The target is the oxygen-insensitive NADPH nitroreductase from Burkholderiaceae.

Target sequence: MNEIDIYVALPQGLYCYDTAHHRLIRKRASDMRNLTGYQDFVGLAPLDLIFVANYGRMTGLVPQQRGVFAAVSAGAIAQNVYLYCASAGLGTVVRGWLNHRALAEAMSLNEDEVPLLAQTVGFPLVAVTQ

Starting minibinder: SDSEVKLTLTKDEDGDYEVKQIIKDGDDELEMVNEFSDKELAEERLKKLEEQKKKFDENSSYGKSNLPSLVVIGKFFKDNKGKIEAQ

All structures and effects described here were computed by a predictive model, not measured.

The first mutant of the starting design, the initial baseline, was p.Ser69Gly + p.Lys81Gly + p.Ala86His. In the binder's second helix, Ser69 and Lys81 had hydrogen-bonded to the backbone of target Ala45 and Thr19, respectively, while Ala86 grazed target Met1. The modelled interface deteriorated sharply. His86 reached target Ala76, but both bonds vanished, and the glycines may have loosened the helix.

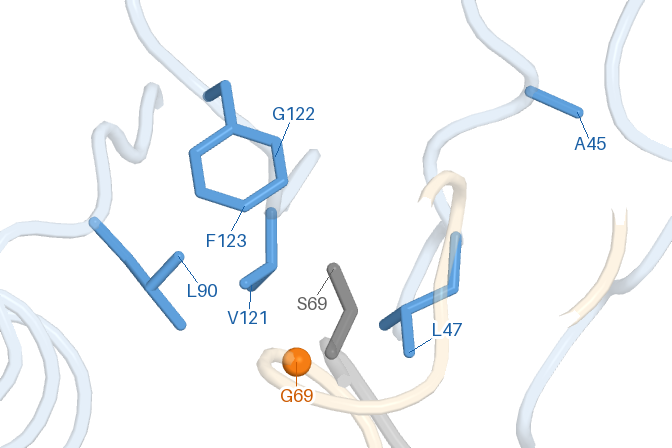
p.Ser69Gly near target Ala45 and Leu47, with old side chains gray, new ones orange and target residues blue. The close-ups each come from a single predicted structure, whose polar contacts are dashed; the text follows the consensus of the predictions, so the two can differ.

In p.Leu30Lys + p.Leu70Met, the binder's third strand changed where Leu30 lay against target Leu24, and its second helix where Leu70 met target Leu10 and Leu47. Predicted binding was far worse. No reliable pose emerged, perhaps because a charged lysine suited that hydrophobic patch poorly.

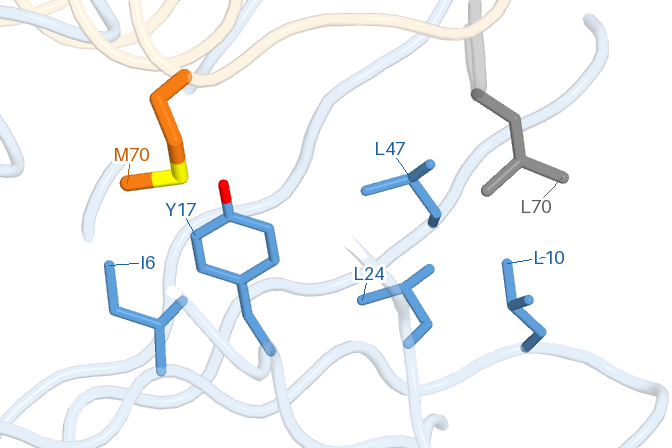
p.Leu70Met overlaid on the baseline's pose, near target Leu10, Leu24 and Leu47.

Next came p.Glu18Asp + p.Leu30Tyr + p.Gly74Val. Binder Glu18 had formed a salt bridge with target Arg23, Leu30 had covered target Leu24, and Gly74 had skimmed target His22. By the model, this mutant was much less likely to bind. Its placement was uncertain, though crowding by tyrosine or valine was plausible.

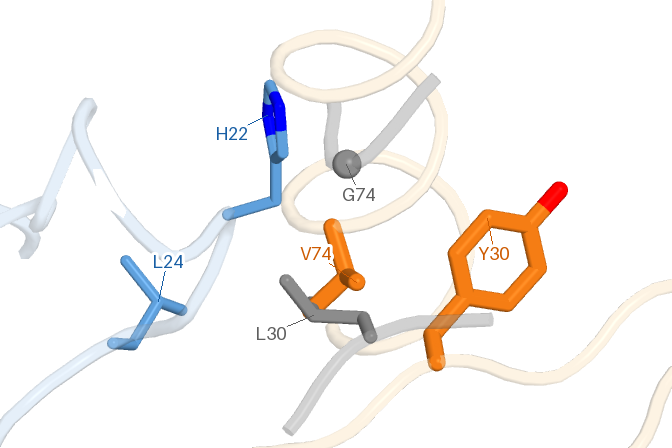
p.Leu30Tyr and p.Gly74Val beside target His22 and Leu24.

The mutant p.Glu31Trp + p.Ser65Glu + p.Asp79Lys altered binder Glu31, paired backbone to backbone with target Leu24; Ser65, lightly touching target Ala45; and Asp79, hydrogen-bonded to target Tyr84. It was predicted to be strongly deleterious. Trp31 kept the pairing, but Lys79 found no stable partner. The contacts did not explain so large a drop.

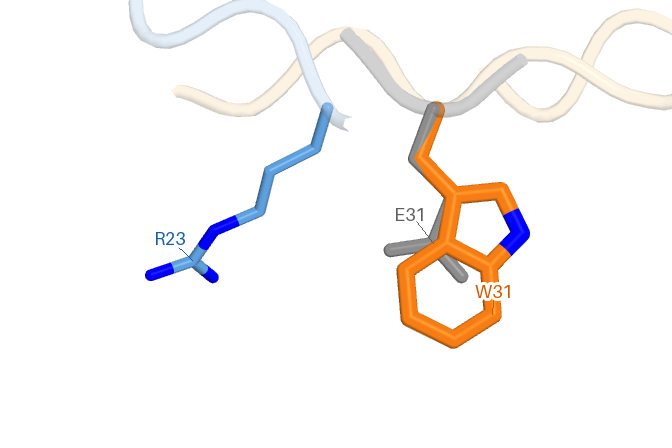
p.Glu31Trp next to target Arg23.

With p.Glu18Asn + p.Glu31Arg + p.Gly63Pro, binder Glu18 and Glu31, partners of target Arg23 and Leu24, changed alongside a loop glycine with no lasting contact. The combination was predicted to weaken binding greatly. The model could not place it reliably; removing acids and adding arginine near target Arg23 may have caused repulsion.

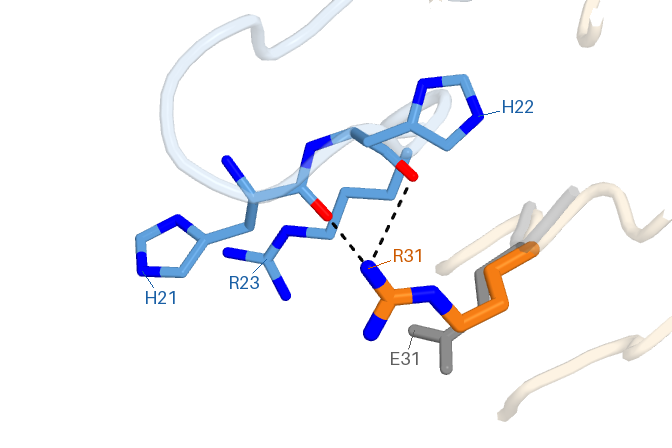
p.Glu31Arg near target His21, His22 and Arg23.

In p.Leu30Phe + p.Asp79Leu + p.Lys81Ser, the original binder residues had contacted target Leu24, Tyr84 and Thr19, respectively, the latter two through hydrogen bonds. Predicted binding fell steeply. Without a trustworthy pose, the ring's bulk could not be separated from the polar changes.

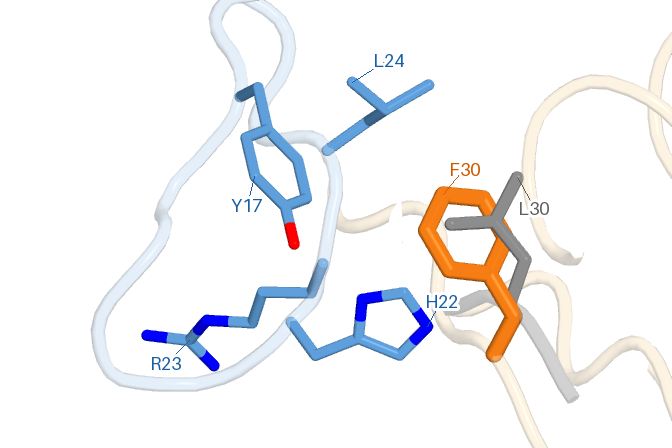
p.Leu30Phe among target Tyr17, His22, Arg23 and Leu24.

The mutant p.Glu31Asp + p.Val33Trp + p.Leu70Val changed the binder's strand-pairing Glu31 and Val33, the latter resting on target Arg23 and Ile25, plus Leu70 on target Leu10 and Leu47. The modelled interface became much poorer. Backbone pairing survived, but Val70 no longer reached target Leu47, and binder Glu18 lost its salt bridge. Tryptophan may have displaced target Arg23.

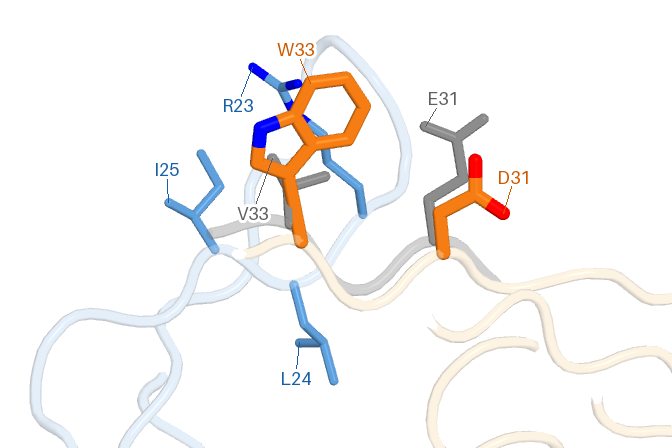
p.Val33Trp and p.Glu31Asp along target Arg23, Leu24 and Ile25.

Then came p.Arg45Gln + p.Leu70Ala. Arg45, in the binder's first helix, had pressed against the like-charged target Arg26, and Leu70 against target Leu10 and Leu47. The pair was predicted to bind worse. Gln45 barely reached target Arg26 and Ala70 held no contact, so lost packing probably outweighed any relief of repulsion.

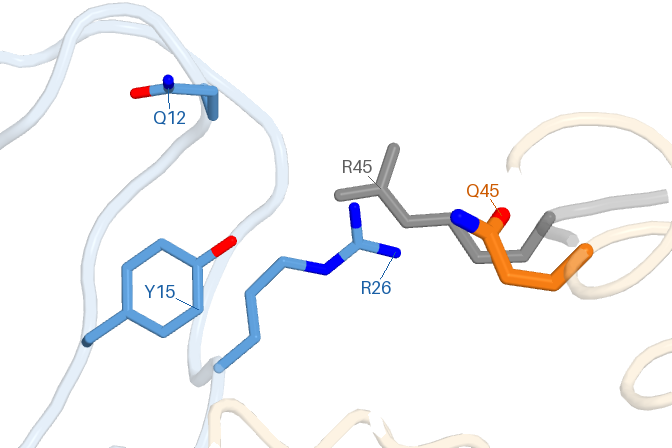
p.Arg45Gln near target Gln12, Tyr15 and Arg26.

In p.Leu70Tyr + p.Phe77Leu, binder Leu70 changed together with Phe77, which had covered target Ile6, Val8 and Tyr17. The predicted effect was severely deleterious. Tyr70 lost target Leu47, and Leu77 lost target Val8 despite a new backbone hydrogen bond to Tyr17. The helix may have sat less snugly.

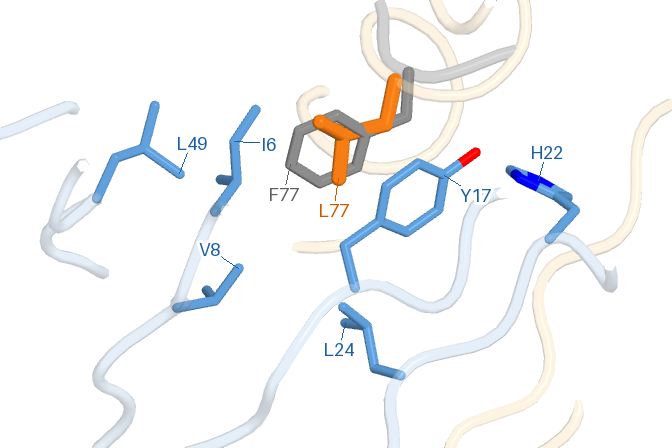
p.Phe77Leu facing target Ile6, Val8 and Tyr17.

The mutant p.Glu29Tyr + p.Leu30Asn + p.Gln87Leu replaced binder Glu29, with its backbone hydrogen bond to target His22; Leu30, on target Leu24; and Gln87, brushing target Met1. Binding became far less likely, by the model. No dependable pose formed, possibly because asparagine matched leucine's hydrophobic shape poorly.

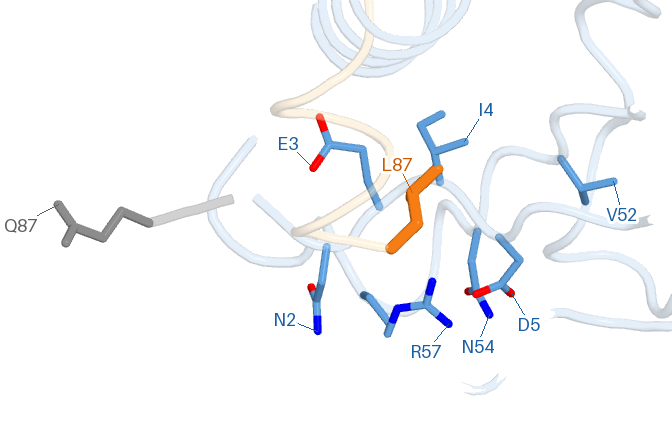
p.Gln87Leu overlaid on the baseline's pose, near target Asn2, Glu3 and Ile4.

For p.Met32Tyr + p.Val33Ile + p.Phe76Ile, the starting contacts were binder Met32 on target Tyr15 and Leu24, Val33 on target Arg23 and Ile25, and Phe76 on target Asn80, Val81 and Tyr84. The modelled interface deteriorated badly. Its geometry was unresolved, but strand and helix packing may both have suffered.

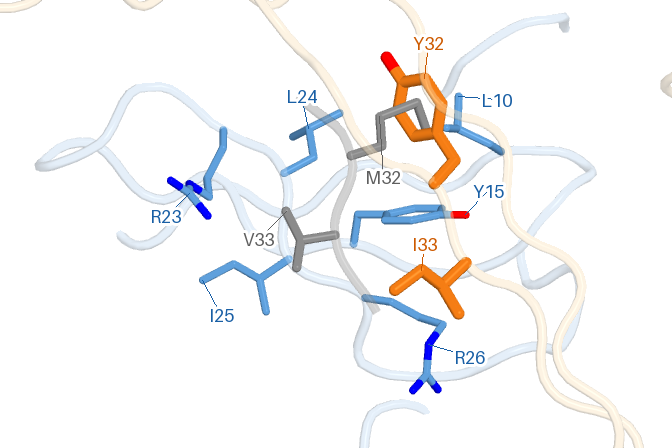
p.Met32Tyr and p.Val33Ile near target Tyr15, Leu24 and Ile25.

In p.Glu31Gln + p.Met32Ser + p.Lys64Pro, binder Glu31 and Met32 had engaged target Leu24, Met32 also Tyr15, while Lys64 had grazed target Ala45. This mutant was predicted to bind much worse. It had no convincing pose; small, polar serine may have left hydrophobic surface uncovered.

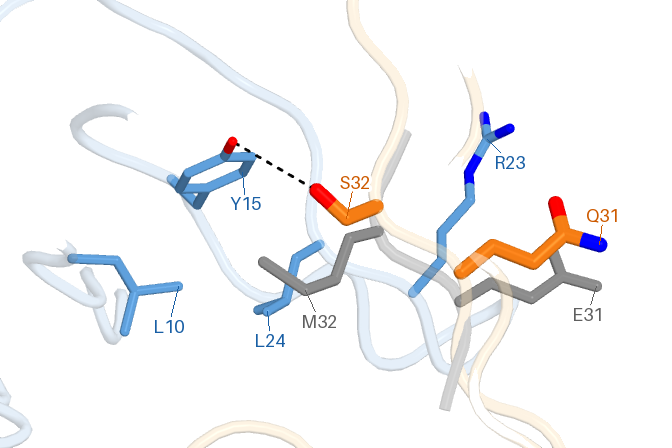
p.Met32Ser and p.Glu31Gln beside target Tyr15, Arg23 and Leu24.

The pair p.Leu30Tyr + p.Arg45Lys changed the binder's contacts with target Leu24 and Arg26. It was predicted to weaken binding drastically. Placement was again unreliable, and since lysine preserved the charge, tyrosine seemed the likelier cause.

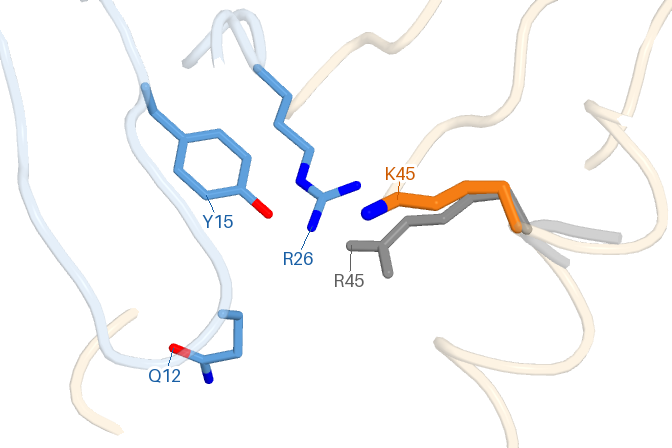
p.Arg45Lys overlaid on the baseline's pose, near target Tyr15 and Arg26.

In p.Phe77Met + p.Lys83Met, both sites lay in the binder's second helix: Phe77 on target Ile6, Val8 and Tyr17, and Lys83 just touching target Asn80. The modelled interface improved, and this mutant became the baseline. Met77 kept only target Tyr17, while Met83 settled against target Ile77 and Asn80. That added hydrophobic packing may have helped, although neither mutation was tested alone.

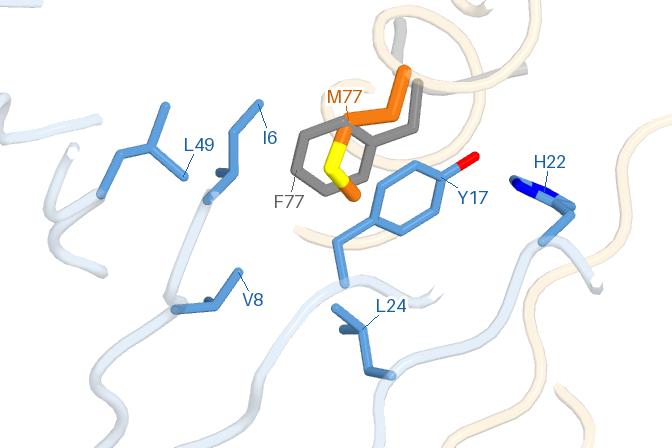
p.Phe77Met facing target Ile6, Val8 and Tyr17.

Onto this baseline went p.Arg45Lys + p.Ser69Asn + p.Gln87Phe. Binder Arg45 sat near target Arg26, Ser69 now only skimmed the region around target Leu47, and Gln87 hydrogen-bonded to target Ser73 and leaned on Ile77. Predicted binding weakened. Asn69 bonded to the target's Ala45 backbone and Phe87 paired with its N-terminal backbone, so the added contacts did not explain the result.

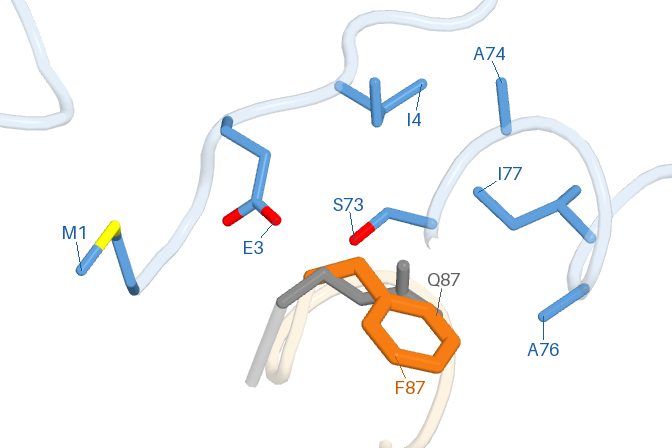
p.Gln87Phe near target Met1, Ser73, Ala76 and Ile77.

On the same baseline, p.Val72Lys + p.Glu85Gly + p.Gln87His changed binder Val72, which lay on target Tyr84, Ala88 and Leu90; Glu85, hydrogen-bonded to target Thr19; and Gln87, bonded to target Ser73. The mutant was predicted to bind better and was kept. Lys72 still rested on target Tyr84 and Leu90 and added hydrogen bonds involving Tyr84 and the Ala88 backbone. Gly85 and His87 barely met the target, while binder Met77 reached target Ile6. Lysine's long aliphatic stem and polar tip may have suited this site, but no mutant isolated it.

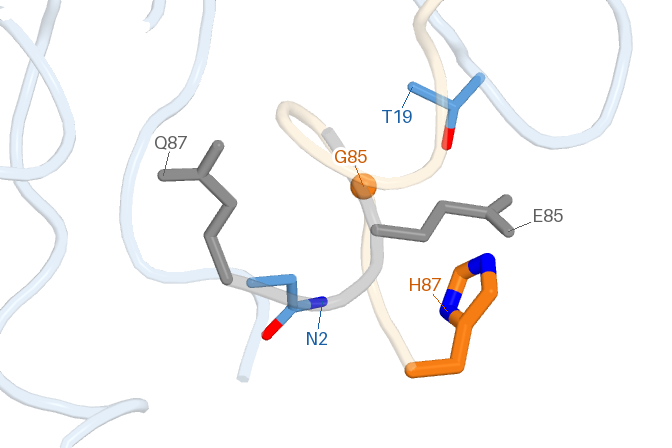
p.Gln87His and p.Glu85Gly near target Asn2 and Thr19, with the earlier binder overlaid on the new pose.

The best design, with a confidently modelled interface, carried p.Val72Lys + p.Phe77Met + p.Lys83Met + p.Glu85Gly + p.Gln87His.

Final sequence: SDSEVKLTLTKDEDGDYEVKQIIKDGDDELEMVNEFSDKELAEERLKKLEEQKKKFDENSSYGKSNLPSLVKIGKFMKDNKGMIGAH

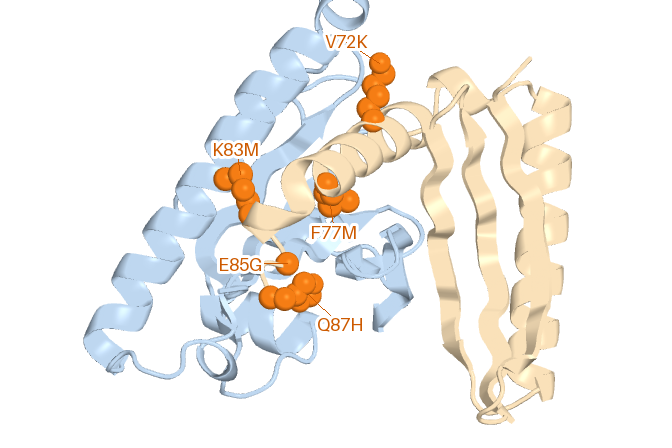
The final complex, with the target pale blue, the binder pale orange and changed side chains as orange spheres.

The predictions favored a binder strand pairing through positions 31 and 33 with target Leu24 and Arg26, with hydrophobic Leu30 and Met32 covering target Leu24 and acidic Glu18 facing target Arg23. Along the second helix, they favored Leu70 on target Leu10 and Leu47, Ile73 on target Leu49 and Val121, and aromatic Phe76 on target Val81 and Tyr84. Methionines at binder positions 77 and 83 and lysine at 72 fitted the better designs. The predictions argued against replacing binder Leu30 or Leu70, enlarging Val33, or disturbing Glu31 and Met32, although each of these changes was tried only alongside others.